Designing a minibinder against a bacterial toxin

The target is a toxin, or possibly one domain of it, from a bacterium of the Terrabacteria group.

Target sequence: MRGDLYRFKAPTDARGHEQPGGHYAVVVQSDDLPLSTWIIAPTSTGRRAASFRPEIDIAGTKTRVLVEQLTVIDPQRRLGEFVGRLTGSELAAIDTALVAVLGLD

The site combines hydrophobic side chains from strands, loops and a helix with polar groups and exposed backbone. The binder has 65 residues in three helices.

Starting binder: DLIEYSALLINAPRFPPADYEIIKKFVERQLKKIENSKDKSDTSKKAKRILEKLRAILKILIKNQ

This is the structural model for those sequences.
Amino acid sequence: MRGDLYRFKAPTDARGHEQPGGHYAVVVQSDDLPLSTWIIAPTSTGRRAASFRPEIDIAGTKTRVLVEQLTVIDPQRRLGEFVGRLTGSELAAIDTALVAVLGLD
Amino acid sequence: DLIEYSALLINAPRFPPADYEIIKKFVERQLKKIENSKDKSDTSKKAKRILEKLRAILKILIKNQ
């Protein structure tokens, strides 16, 4: 469902000591289209601020949604736990950024 | 929804081939709804244009798989 938040699964590399706990995926597409893959926007605390990178709150932690980095992922392979949904105001900010990034304004 | 249609168009080459036919059928349904509604708004015209582009790229992707 659009506005759902998932944690990314931890990478399985030889450097397994680095825990990727701060990366989340925001689901962008609606439920109307039953695809095997999902369009998502990733989050980051380390990327610079921009108007098309709305800030959201995940359990008291602020992060940015990298709306310009929409991509397609396999949720069974790439996504872990569901961690919540965007608030109405957060979803509205994401939609405004999507309009701008997709050139719909 | 213009956001959904545009997100599908931009990401079209990234979907697995199994999803191409699902998206194509969705596009055909949405285009039929627009034609049947007789809505002449700028939003409807933009949606139709995006969906037509998406249909064209899916035809190429399906042919080339």
């Amino acid at each position: 469902m659009r506005g759902d938040l998932y944690r990314f699964k931890a990478p399985t590399d030889a450097r397994g000591h680095e825990q990727p706990g701060g990366h989340y995926a925001v689901v962008v597409q609606s439920d109307d289209l039953p695809l095997s893959t999902w369009i998502i926007a990733p989050t980051s605390t380390g990327r610079r601020a921009a108007s098309f990178r709305p800030e959201i709150d995940i359990a008291g932690t602020k992060t940015r949604v990298l709306v310009e980095q929409l991509t397609v992922i396999d949720p069974q392979r790439r996504l872990g736990e569901f961690v919540g949904r965007l608030t109405g105001s957060e979803l509205a900010a994401i939609d405004t950024a999507l309009v701008a990034v997709l050139g719909l304004d | 929804d213009l956001i959904e249609y545009s997100a599908l168009l931009i990401n079209a080459p990234r979907f697995p081939p199994a999803d191409y036919e699902i998206i194509k059928k969705f596009v055909e349904r949405q285009l039929k709804k627009i034609e049947n509604s007789k809505d002449k708004s700028d939003t409807s015209k933009k949606a139709k244009r995006i969906l037509e582009k998406l249909r064209a790229i899916l035809k190429i992707l399906i042919k080339n798989q």

Every structure and every effect on binding described here comes from computation, not experiment. Residues belong to the binder unless introduced as the target's.

1. F15→D replaces a loop residue resting on target L35, I39 and V72, and I50→L one that grazes target L104. Is predicted binding improved or set back? It is set back severely, and no reliable pose emerges. Putting a charge against that hydrophobic patch is the likelier cause.

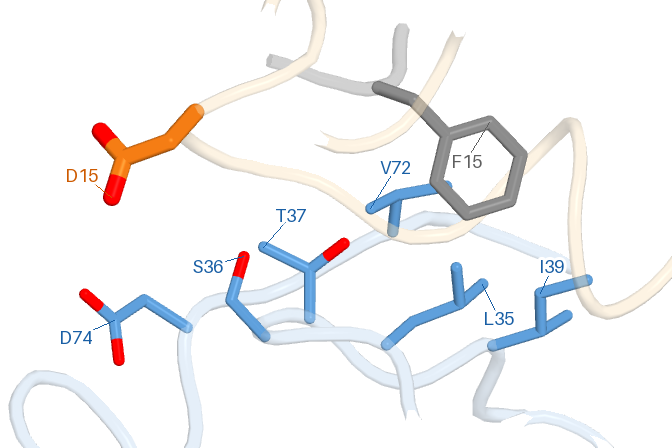
F15→D, laid onto the earlier pose near target L35, I39 and V72, with the old side chain gray, the new one orange and target residues blue. Here and below, any dashes link polar atoms that lie close in one sampled model; the text follows the consensus of the predictions, so the two can differ.

2. L2→Y and N11→M alter helix 1 where it touches target L104 and V72, respectively. Do they raise, lower or preserve modelled binding? They lower it. Y2 keeps its partner and M11 adds target I39, L70 and T71. However, S6 leaves target L102 and R14 loses its hydrogen bond to the target L70 backbone, which may outweigh the gains.

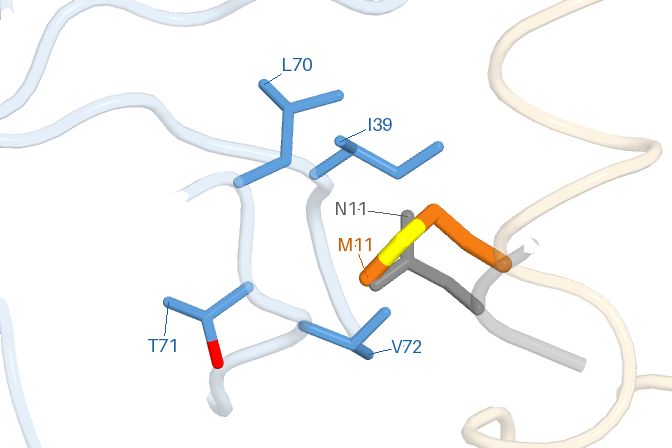
N11→M beside target I39, L70, T71 and V72.

3. This candidate carries I10→V, N11→D, D19→A and I23→K. I10 touches target L102, N11 target V72, and D19 and I23 target L35; D19 also hydrogen-bonds to target S36 and T37. Is that bad news for binding? Yes, predicted binding suffers greatly, and the pose becomes uncertain. Removing hydrogen bonds and adding charges beside hydrophobic residues could both contribute.

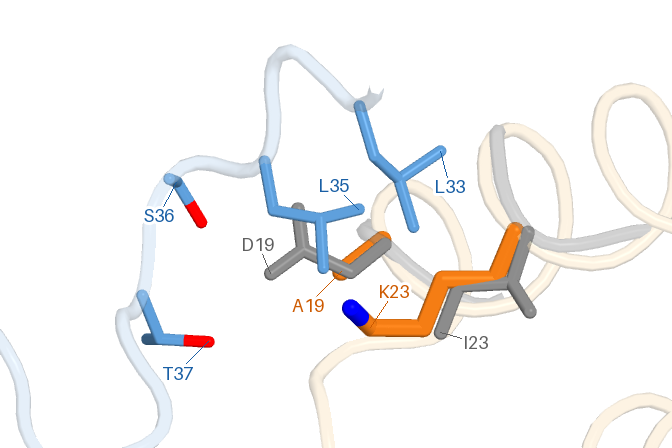
D19→A and I23→K, laid onto the earlier pose near target L35, S36 and T37.

4. I3→A changes a contact with target D95, L98 and V99, and I22→K one with target P34 and L35. Is this an improvement or a regression? A large predicted regression, with no dependable placement. Alanine is probably too short to reach the target helix, though its effect is not isolated.

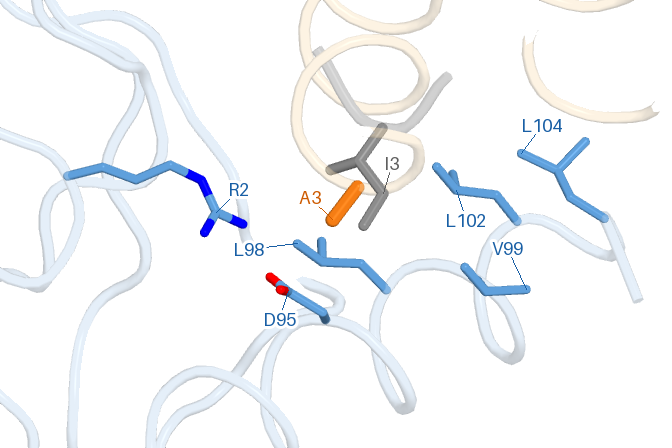
I3→A near target D95, L98 and V99.

5. E4 hydrogen-bonds to target S30 near target D32, while R14 touches target V72 and bonds to the target L70 backbone. What do E4→Q and R14→Q do to expected binding? They raise it, and this becomes the best design so far. Q4 hydrogen-bonds to target D32, plausibly relieving repulsion between two acids. Q14 bonds to target T71 and the target V72 backbone. The gain comes despite D1 losing a salt bridge to target R2.

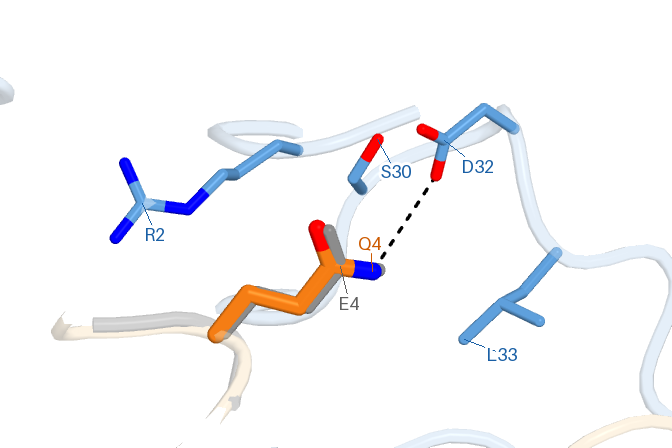
E4→Q beside target S30 and D32.

6. I3→M, L8→Y, F15→L and D19→N change residues touching, in order, the target's helix, its L33, its L35/I39/V72 patch and its S36/T37 loop. Does binding suffer? Yes, heavily in the prediction, and no trustworthy pose remains. The old shapes may fit closely, but no single replacement can be blamed.

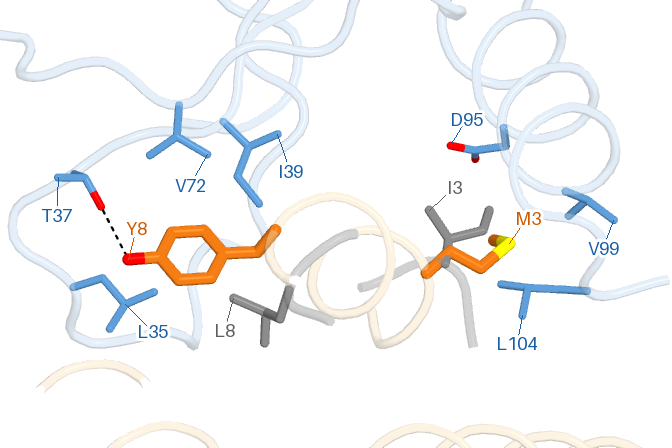
I3→M and L8→Y with target L35, I39, D95 and V99.

7. L2 and S6 touch target L104, S6 also meets target L102, A7 grazes target I39, L70 and L102, and Q14 bonds to target T71 and V72. Are L2→F, S6→T, A7→I and Q14→Y a step forward or back? A long step back in computed binding. F2 and T6 keep their partners and I7 reaches target V28, I39 and L70, but Y14 makes neither hydrogen bond. That loss may matter, as may adding two β-branched residues, which branch next to the backbone, to a helix.

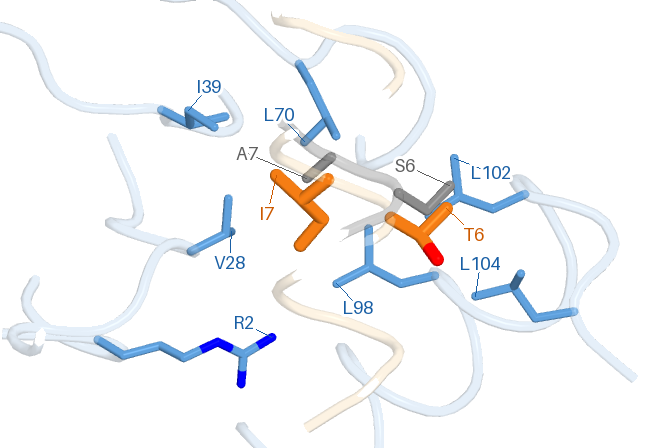
A7→I and S6→T near target V28, I39, L70 and L102.

8. Q4→E and Q14→K replace the glutamines bonded to target D32, T71 and V72, while S44→A and K53→I lie off the interface. Does predicted binding rise, fall or hold? It falls. E4 bonds to target S30, K14 bonds to the target L70 backbone, and D1 regains its salt bridge. Renewed repulsion from target D32 and the loss of Q14's bonds are plausible costs.

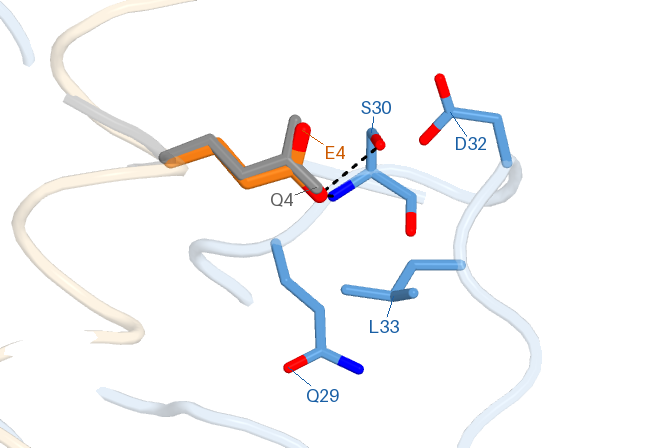
Q4→E beside target S30 and D32.

9. A7→L enlarges a side chain that scarcely reaches target I39, L70 and L102. Is that bad news? No, good news: modelled binding rises, and L7 is kept. It nestles against target V28, L70 and L102, while N11 gains target I39. Leucine, which suits helices, probably fills hydrophobic space that alanine leaves empty.

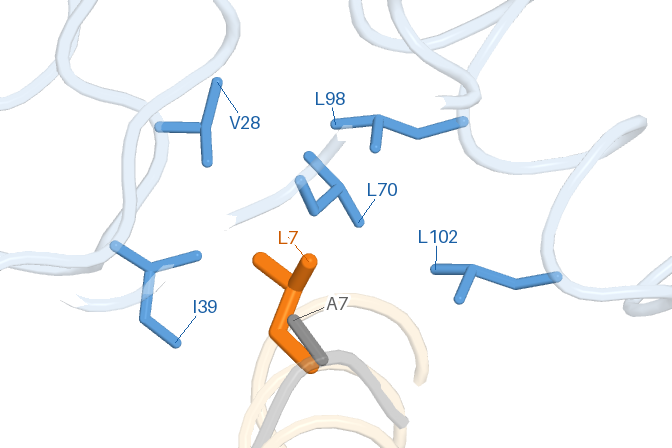
A7→L among target V28, I39, L70 and L102.

10. S6→A changes a contact with target L102 and L104, and N11→L one with target I39 and V72; E35→D and I50→V involve little or no contact. Is this an improvement or a regression? Neither; it is predicted to be on par and is not adopted. A6 keeps both partners and L11 adds target L70, perhaps offset by D19 losing its bond to the target T37 backbone.

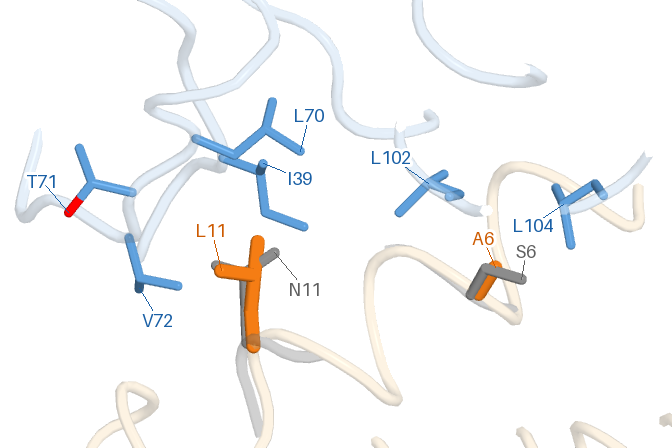
N11→L and S6→A near target I39, L70, V72 and L102.

11. I10 lies against target L102, and N11 against target I39 and V72. Do I10→K and N11→V raise, lower or preserve expected binding? They raise it, and both carry forward. K10 still touches target L102, presumably through its hydrocarbon stem. V11 adds target L70, and Q14 trades its bond with target T71 for one with the target L70 backbone. Compact valine may seat this region better, although either replacement could be responsible.

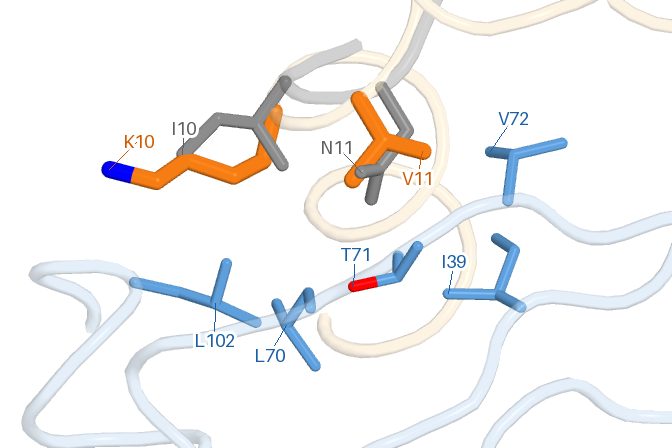
N11→V and I10→K near target I39, L70, V72 and L102.

12. Q14→R replaces the glutamine bonded to the backbone of target L70 and V72. Does that hurt? Yes, predicted binding suffers. R14 still touches target V72 but makes neither bond, and V11 loses target L70. Glutamine's amide can both donate and accept hydrogen bonds, which likely suits this exposed backbone.

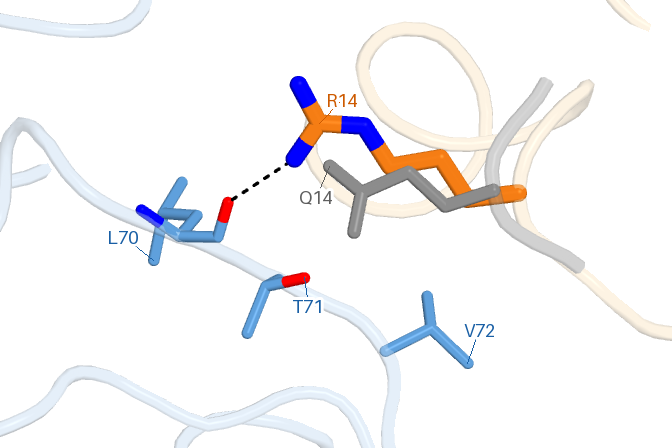
Q14→R beside target L70, T71 and V72.

13. K10→L alters the contact with target L102, and F15→V the one with target L35, I39 and V72. Is the candidate better or worse than the best design so far? Far worse, by prediction. L10 only brushes the target, V15 has no stable contact, and Q14 loses both backbone bonds. The phenylalanine ring probably anchors its neighbors as well as covering the patch.

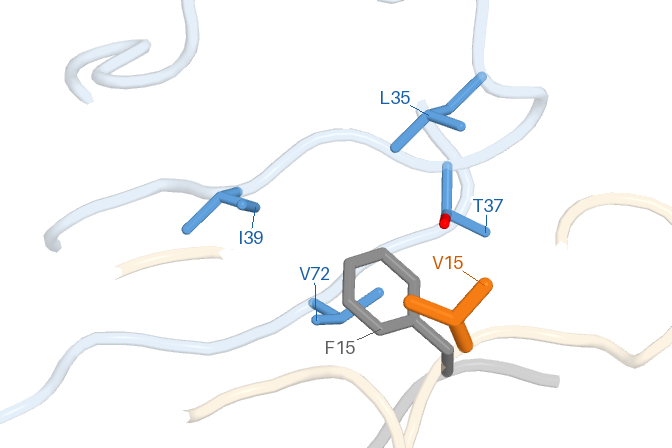
F15→V near target L35, I39 and V72.

14. F26 rests on target L33, which R29 only skims. How do F26→L and R29→K affect computed binding? They roughly preserve it and are not kept. L26 hardly reaches target L33 and K29 makes no lasting contact, suggesting that this edge contributes little.

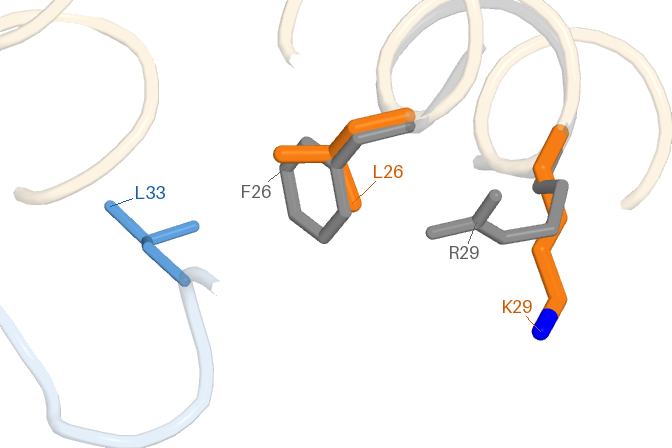
F26→L and R29→K beside target L33.

15. K10→I, Q14→R, P16→A and K46→R change contacts with target L102, L70/V72, T37 and L104, respectively. Is this bad news for binding? Yes, it is expected to weaken. I10 keeps its partner, the A16 backbone bonds to target T37, and R46 gains a salt bridge to target D105. But R14 again lacks glutamine's backbone bonds, which could be enough to explain the decline.

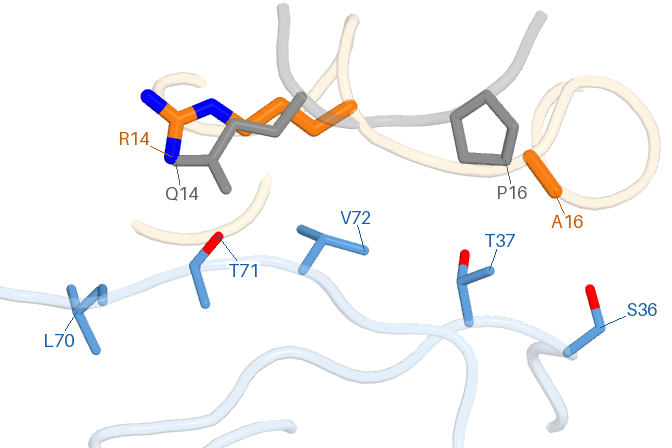
Q14→R and P16→A near target T37, L70 and V72.

16. L7 sits among target V28, I39, L70 and L102, I23 touches target L35, and Q14 and K46 bond to target backbone. Are L7→Y, Q14→L, I23→Y and K46→S an advance or a setback? A major predicted setback, leaving the pose unresolved. Tyrosine may overfill the space at position 7, and leucine's side chain cannot hydrogen-bond at 14.

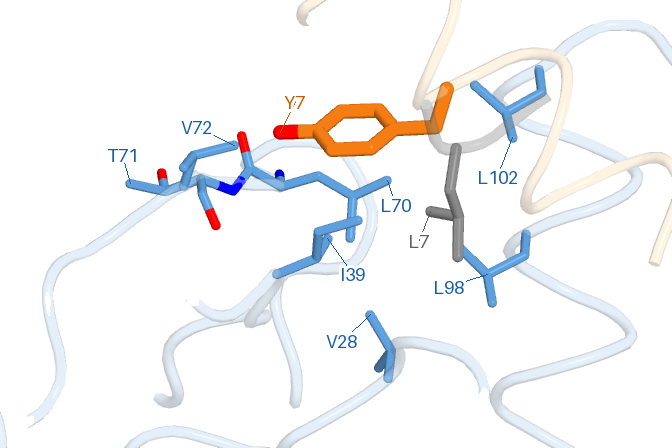
L7→Y among target V28, I39, L70 and L102.

17. L8 touches target L33, E21 has no steady partner, I22 meets target P34 and L35, and K46 bonds to the target L104 backbone. Do L8→F, E21→K, I22→K and K46→R raise, lower or preserve modelled binding? They raise it, and all are kept. F8 spans target Q29, L33, L35 and I39. K22 touches target L33 and L35 and bonds to the target P34 backbone, R46 adds packing against target L104, and K21 stays free. Together these gains seem to outweigh D19's lost bonds to target S36 and T37. Since K22 is tolerated here, I3→A looks the likelier culprit in candidate 4.

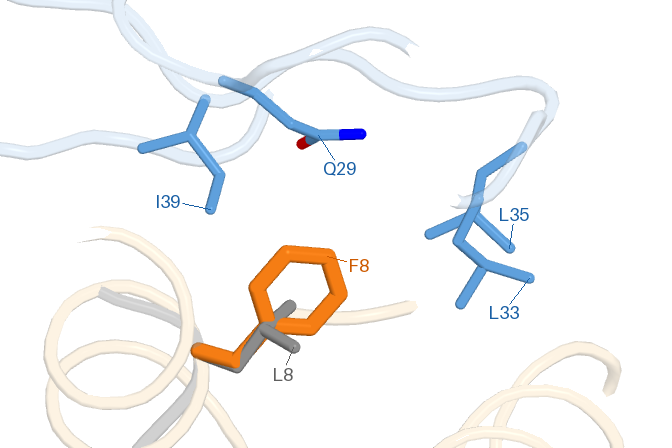
L8→F beside target Q29, L33, L35 and I39.

Candidate 17 is the best overall, with a confidently modelled interface and far better predicted binding than the start. It carries E4→Q, A7→L, L8→F, I10→K, N11→V, R14→Q, E21→K, I22→K and K46→R.

Final binder: DLIQYSLFLKVAPQFPPADYKKIKKFVERQLKKIENSKDKSDTSKRAKRILEKLRAILKILIKNQ

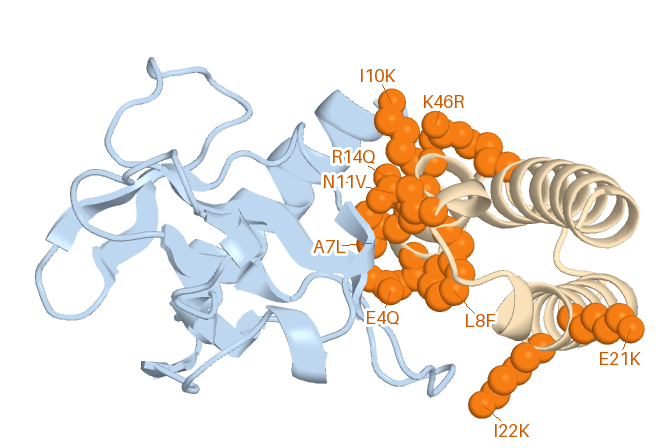
The final complex, with the target pale blue, the binder pale orange and side chains that differ from the start as orange spheres.

What does this target want from a binder? The predictions favor a continuous hydrophobic face: I3 on the target helix, L7 among target V28, L70 and L102, and F8, V11 and F15 around target I39. At its borders they favor neutral amides, with Q4 near target S30 and D32 and Q14 on the backbone of target L70 and V72. The long side chains of K22 and R46 combine packing with bonds to target backbone. Only L7 and Q14 are supported by single replacements, so the other preferences are less certain.

The predictions disfavor an acid near target D32, arginine at 14, charges in the middle of the hydrophobic patch, smaller side chains at 3 or 15, and probably tyrosine at 7. Extra contacts appear to help little when they come at the cost of Q14's hydrogen bonds.